Designing a nanobody against a SnoaL-like domain

The nanobody covers a surface of a SnoaL-like domain-containing protein made of a helical stretch, the loop that follows it, and neighbouring strands with a connecting turn. Nonpolar side chains lie here alongside several acids and an arginine.

Target sequence: MSLYAKIKAAEDSRDVDAYLACLHDDFVFVRHQSGTEVTKAEWAPTVTAMMESSALEISKQRCLYENDDIMIEHQFMKFADGTSEAVLVVNHIKDGKIIRVETGATPIK

Starting nanobody: QVQLVESGGGLVQAGGSLRLSCAASGIKFGDNVPAWYRQDPGKQRALVARILHDGKTKYDDSVKGRFTISRDNAKNTVHLQMNSLKPEDTAVYYCNALFLREMYLYWGQGTQVTVSS

Co-folded model of the target and the binder:
Amino acid sequence: MSLYAKIKAAEDSRDVDAYLACLHDDFVFVRHQSGTEVTKAEWAPTVTAMMESSALEISKQRCLYENDDIMIEHQFMKFADGTSEAVLVVNHIKDGKIIRVETGATPIK
Amino acid sequence: QVQLVESGGGLVQAGGSLRLSCAASGIKFGDNVPAWYRQDPGKQRALVARILHDGKTKYDDSVKGRFTISRDNAKNTVHLQMNSLKPEDTAVYYCNALFLREMYLYWGQGTQVTVSS
């Protein structure tokens, strides 16, 4: 099973532990606009809250490219305030796990 | 700029009650995911209670039936009613909120709760 398939399965089933098992111990999430890095320890409660909430809807998620070093996906996100974004997600891979995530998001009118 | 400010902590005898409050600016609790966490010395912060967008609540097993989380969207506040307090409830309590648009978890500075036997 590809890393994309494992991540998507965990997200679809809202399985926080399966998702976190796909992350490298040195994982960081990079906030695109600021360059601020969020550690795995800080990201874990964030993703737990997202997976427990109905406030964020992800749709049309697809894998654009994957090899042993990188996995790129595109998706749409709809937020509780009714706004939406088209989101490009770049996942860097080390030792079969995601070690770094970078995103770009475009607001949808 | 997102700010979360906790209040309501203090010293209380076992069996007593406290009500923690968290006021926010720069983020709406009703559009996001607020929670209360606690931190024991030398340990990571642990979830105590969360209130979801749809109003559903989630509690750590150790506080179920004793603590109640609530949200007032008009005042943009979140509360933790802490009843039947025990010495093991002693900790620093943090309000936090997941800002969904930023995918970022904002934290307050914390408020000390001390329960004496």

Numbering is sequential along each chain, not an antibody scheme. All structures and effects described here come from computer prediction, not measurement. Every swap is in the binder, and each design is built on and compared with the reference, the best design so far.

1. L105M replaces a CDR3 leucine that rests on target P45. The design ranks far better and becomes the reference. Methionine keeps P45 and adds T46, while binder D31 comes against target D81. The longer, unbranched side chain probably follows the helix surface more easily.

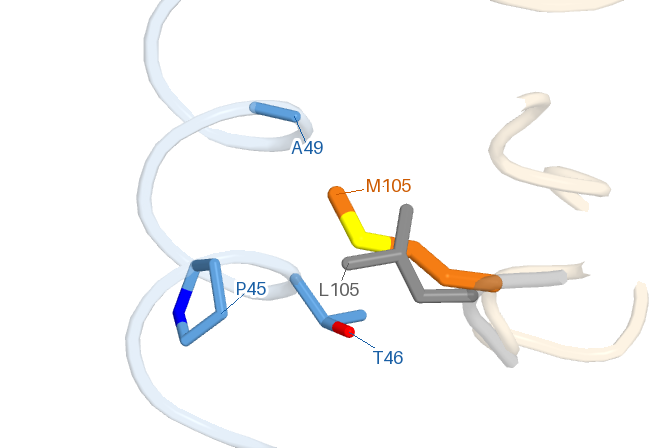
L105M near target P45, T46 and A49, with the old side chain gray, the new one orange and target residues blue. Here and below, any dashes link polar atoms that lie close in one sampled model; a bond that most other predictions lack is treated as absent in the text.

2. L100V+Y104F alters two CDR3 residues: the leucine grazes target M50, A55, F79 and A80, and the tyrosine lies against target R31 and V38. Predicted affinity falls sharply. Valine settles on M50 and F79, but phenylalanine misses V38. Binder E102 also loses its salt bridge to R31, and binder D31 leaves D81. These losses may outweigh the valine's closer fit.

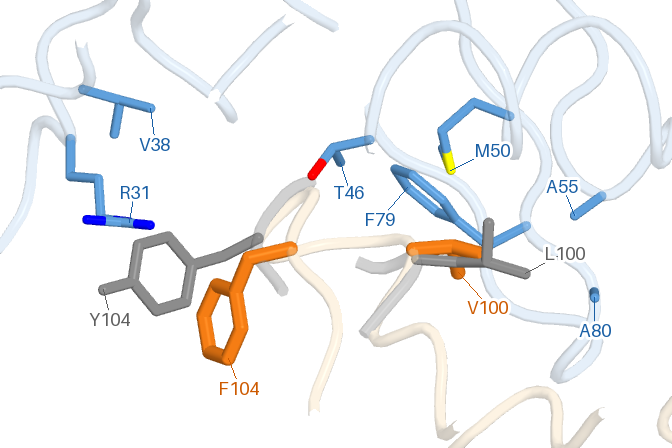
L100V+Y104F with target R31, V38, M50 and F79 among the surrounding residues.

3. R50Q+L52I is in CDR2, where the arginine contacts target A49 and pairs with target E52, which the leucine just brushes. This is expected to be a much weaker binder. Neither replacement makes more than glancing contact. Binder L100 gains target A55 and L56, but the E102 salt bridge and the contacts with V38 by Y104 and D81 by D31 go, suggesting that the whole binder shifts.

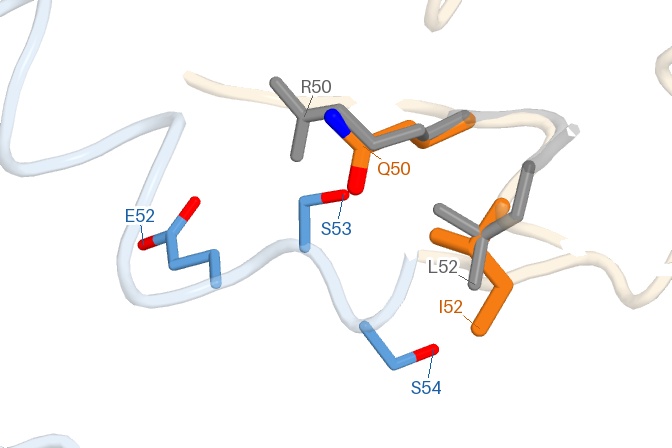
R50Q+L52I by target E52, S53 and S54, with the old binder laid onto the new pose.

4. D31L+L100V changes the CDR1 aspartate lying against target D81, along with the loosely fitting CDR3 leucine. The design ranks better, and both swaps are carried forward. L31 contacts target A80 and D81, and V100 nestles against M50, A55 and F79. Removing an acid from beside another acid and tightening a nonpolar contact are both plausible gains, though their shares are unknown.

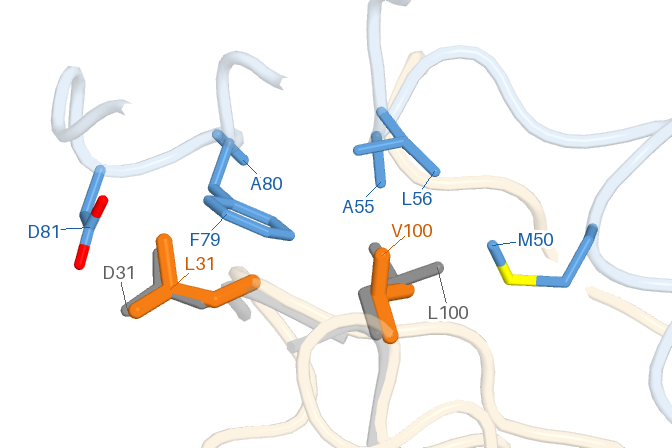
D31L+L100V near target M50, A55, F79, A80 and D81.

5. Y104F, now alone, takes the hydroxyl from the ring that touches target R31 and V38. The swap is predicted to destabilize the complex. Again R31 is kept and V38 lost, so tyrosine's extra reach seems useful. This swap probably accounts for part of the drop in design 2.

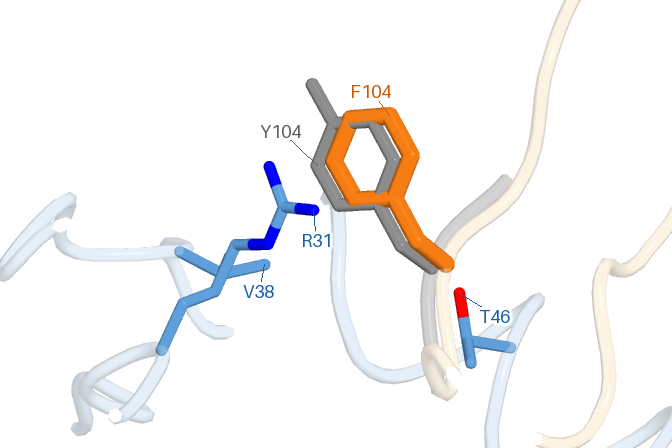
Y104F beside target R31, V38 and T46.

6. D54N+L98Q changes a CDR2 aspartate at the edge of target S54 and a CDR3 leucine seated on target A49 and M50. It ranks far worse. No reliable binding pose emerges, so new contacts cannot be read. A polar amide on that nonpolar patch is a reasonable suspect, but D54N could contribute too.

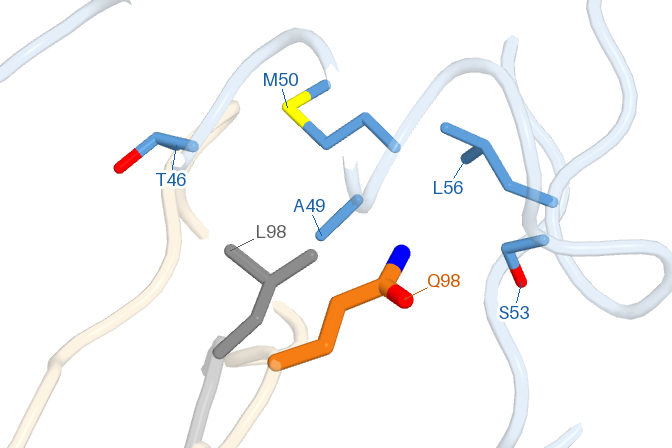
L98Q with target T46, A49, M50, S53 and L56.

7. V33I+L52F enlarges a CDR1 valine that skims target S53 and the CDR2 leucine that now lies on target E52. Predicted affinity rises, making this the reference. F52 spans E52 and S53, while I33 remains a light contact. Binder H53 gains target S54, and L98 takes over T46 from M105. Broader packing may compensate for the salt bridge that binder R50 loses to E52.

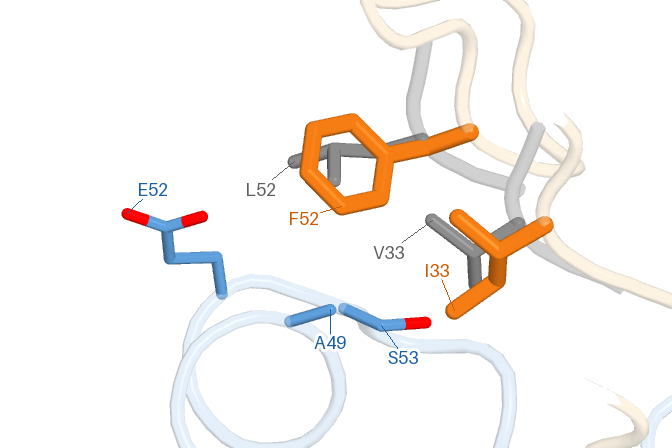
V33I+L52F next to target A49, E52 and S53.

8. H53L replaces the CDR2 histidine lying across target S54, A55 and A80. A weaker binder is expected. Leucine retains only A55, and binder L31 loses A80 as well. A flat ring appears to bridge these two target loops better than a branched chain.

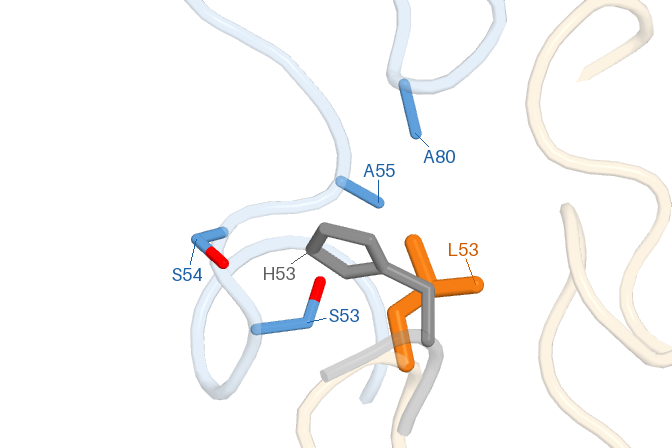
H53L among target S53, S54, A55 and A80.

9. G30S adds a side chain at a CDR1 position with no consistent target contact. The ranking is essentially unchanged, and glycine stays. Serine also makes no lasting contact, which probably explains the indifference.

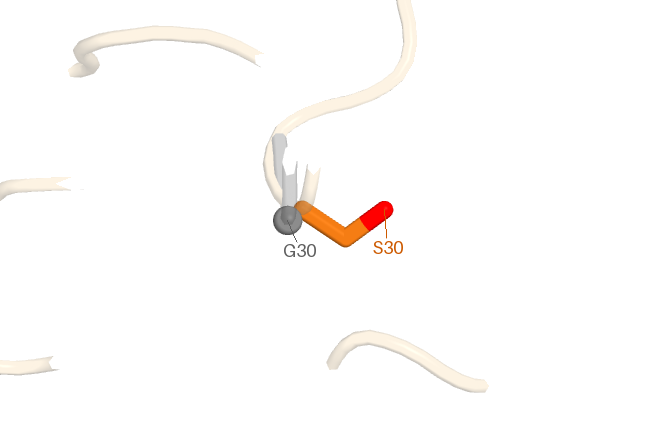
G30S, with no target residue close enough to be drawn.

10. R50K keeps the positive charge of the arginine resting on target A49. The design ranks worse. Lysine forms a salt bridge with target E52 but gives up A49, which binder I33 now contacts. An exposed ion pair may be worth less here than arginine's packing against the helix.

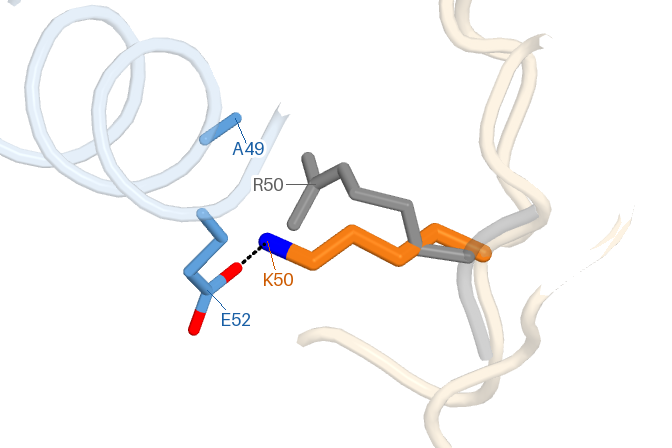
R50K beside target A49 and E52.

11. M105S shortens the methionine that sits on target P45. Predicted affinity falls. Serine loses P45 and only grazes T46. Together with design 1, this suggests that the helix favors a long, flexible, nonpolar side chain here.

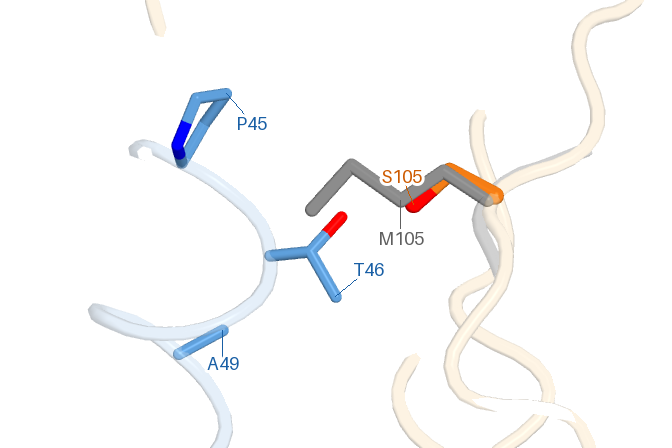
M105S near target P45, T46 and A49.

12. Y106E replaces a CDR3 tyrosine that hydrogen-bonds to target R31. It is predicted to destabilize the complex greatly. Despite its complementary charge, glutamate makes no stable contact. Binder E102 loses R31, Y104 loses V38 and L31 loses A80, so the tyrosine may help hold CDR3 in register.

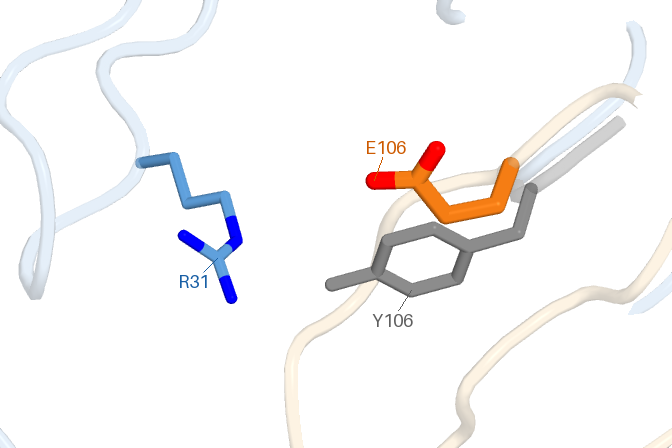
Y106E with target R31.

13. Y104E+M105S changes the tyrosine on target R31 and V38 and the methionine on target P45. This design ranks far worse. E104 touches R31 without a salt bridge, and S105 only brushes T46. Binder E102 and M103 gain backbone hydrogen bonds to R31, but the E102 salt bridge disappears. Those bonds apparently cannot replace what is lost, including the packing on V38 and P45.

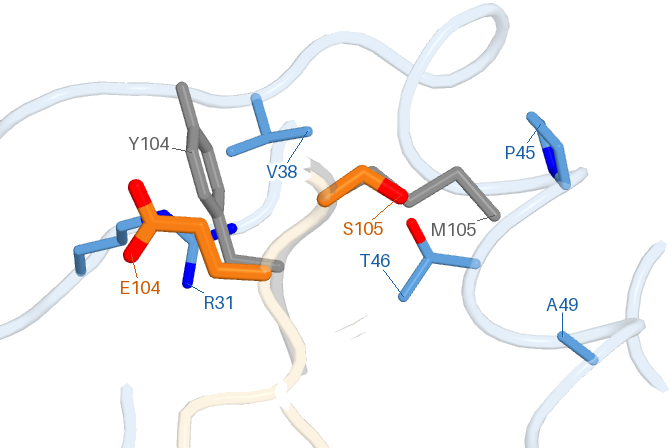
Y104E+M105S near target R31, V38, P45, T46 and A49.

14. I33R+R101L alters an isoleucine lightly touching target A49 and S53, and a CDR3 arginine that lies on target F79, pairs with D81 and E85, and hydrogen-bonds to T83. Predicted affinity drops steeply, and the binder cannot be placed with confidence. Leucine can supply none of those polar interactions, a likely cause, although the bulky new arginine at 33 may also interfere.

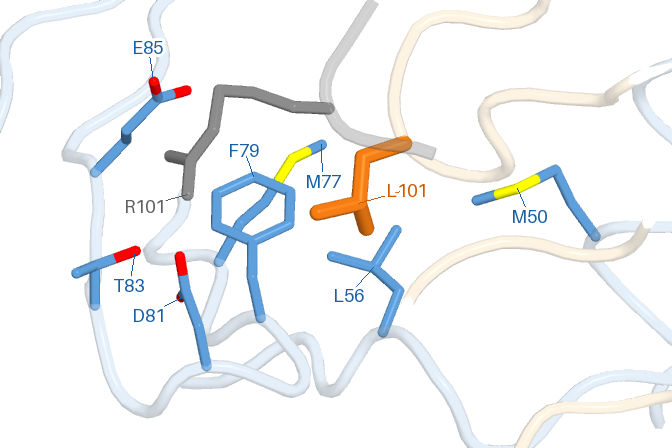
R101L by target F79, D81, T83 and E85, with the variant laid onto the earlier design's pose.

15. R50N+Y104H shrinks the arginine on target A49 and the tyrosine on target R31 and V38. The result is expected to be a weaker binder. Asparagine hardly reaches A49, though binder I33 closes on it, and histidine keeps only R31. Both replacements seem too short, consistent with earlier swaps at these positions.

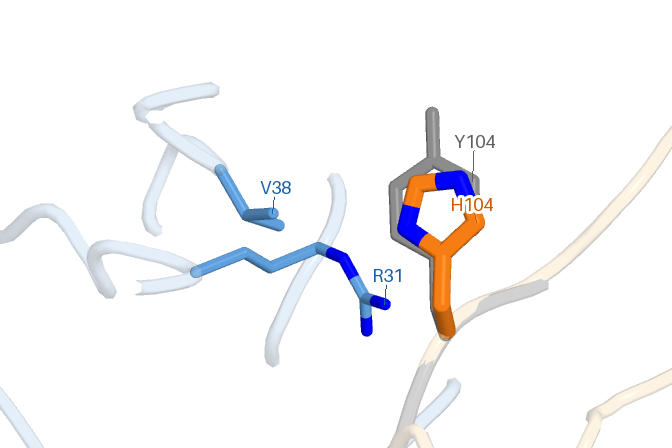
Y104H beside target R31 and V38.

16. H53F+Y106E changes the histidine on target S54, A55 and A80 and the tyrosine bonded to target R31. It ranks far worse. Phenylalanine preserves the histidine's contacts, whereas E106 makes none that last, and the E102–R31 and Y104–V38 contacts vanish again. The resemblance to design 12 points to Y106E and leaves the merit of H53F open.

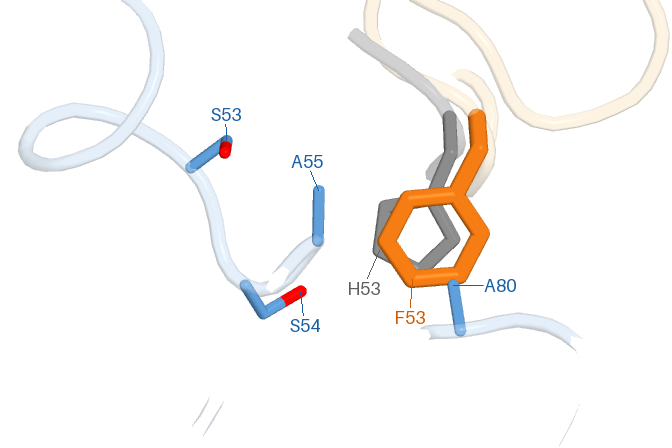
H53F among target S53, S54, A55 and A80.

17. P34G+F99D changes a CDR1 proline and a CDR3 phenylalanine, neither in steady contact with the target. The pair is predicted to stabilize the complex and is kept. Neither new residue engages the target, but neighbouring binder I33 now sits firmly on A49 and S53. The loops may settle differently, though the contacts alone do not explain the gain.

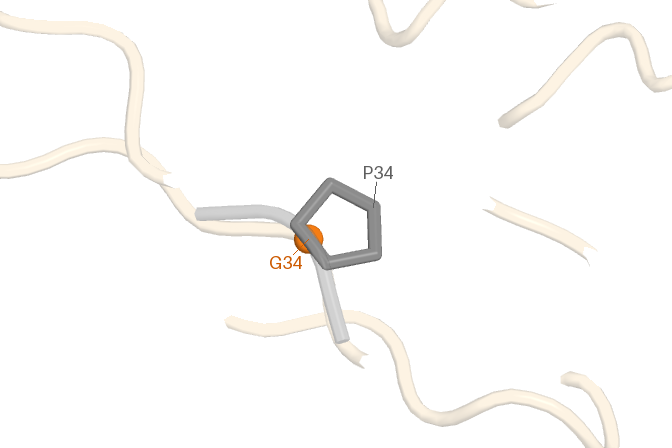
P34G, with no target residue near enough to be drawn.

Design 17 is the best overall. It carries D31L+V33I+P34G+L52F+F99D+L100V+L105M and ranks far better than the start, with a confidently predicted interface.

Final nanobody: QVQLVESGGGLVQAGGSLRLSCAASGIKFGLNIGAWYRQDPGKQRALVARIFHDGKTKYDDSVKGRFTISRDNAKNTVHLQMNSLKPEDTAVYYCNALDVREMYMYWGQGTQVTVSS

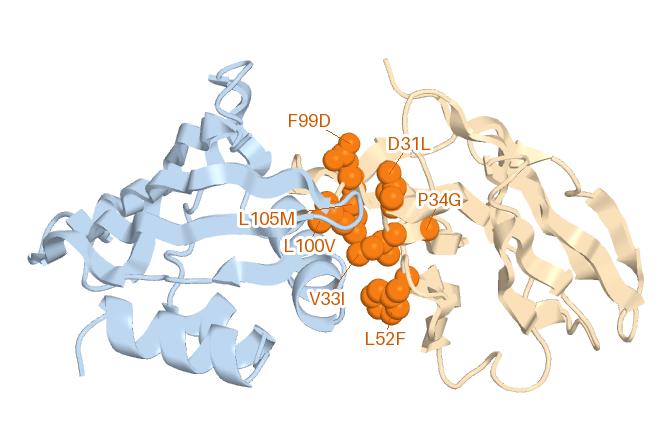
The final complex, with the target pale blue, the binder pale orange and side chains that differ from the start as orange spheres.

The predictions favor a nonpolar CDR3 centre with charged partners at its edges. Binder L98, V100 and M103 surround target M50, with V100 reaching F79 and M103 reaching W43 and M77. At binder 105, methionine suits target P45 and T46 better than leucine or serine. The target's D81, T83 and E85 are met by binder R101, and its R31 by binder E102, with tyrosines preferred at 104 and 106.

Along the end of the target helix and the nearby loops, the favored binder has arginine at 50, a ring at 53, and nonpolar L31, I33 and F52, although those three arrived only in paired swaps. Binder K58 pairs with target E52, and binder D54 hydrogen-bonds to target S54.

The predictions argue against shortening binder 50, 104 or 105, and suggest caution over making 98 polar or removing the charge at 101. They also disfavor giving up packing for charge complementarity, since neither lysine near target E52 nor glutamate near target R31 improves a design.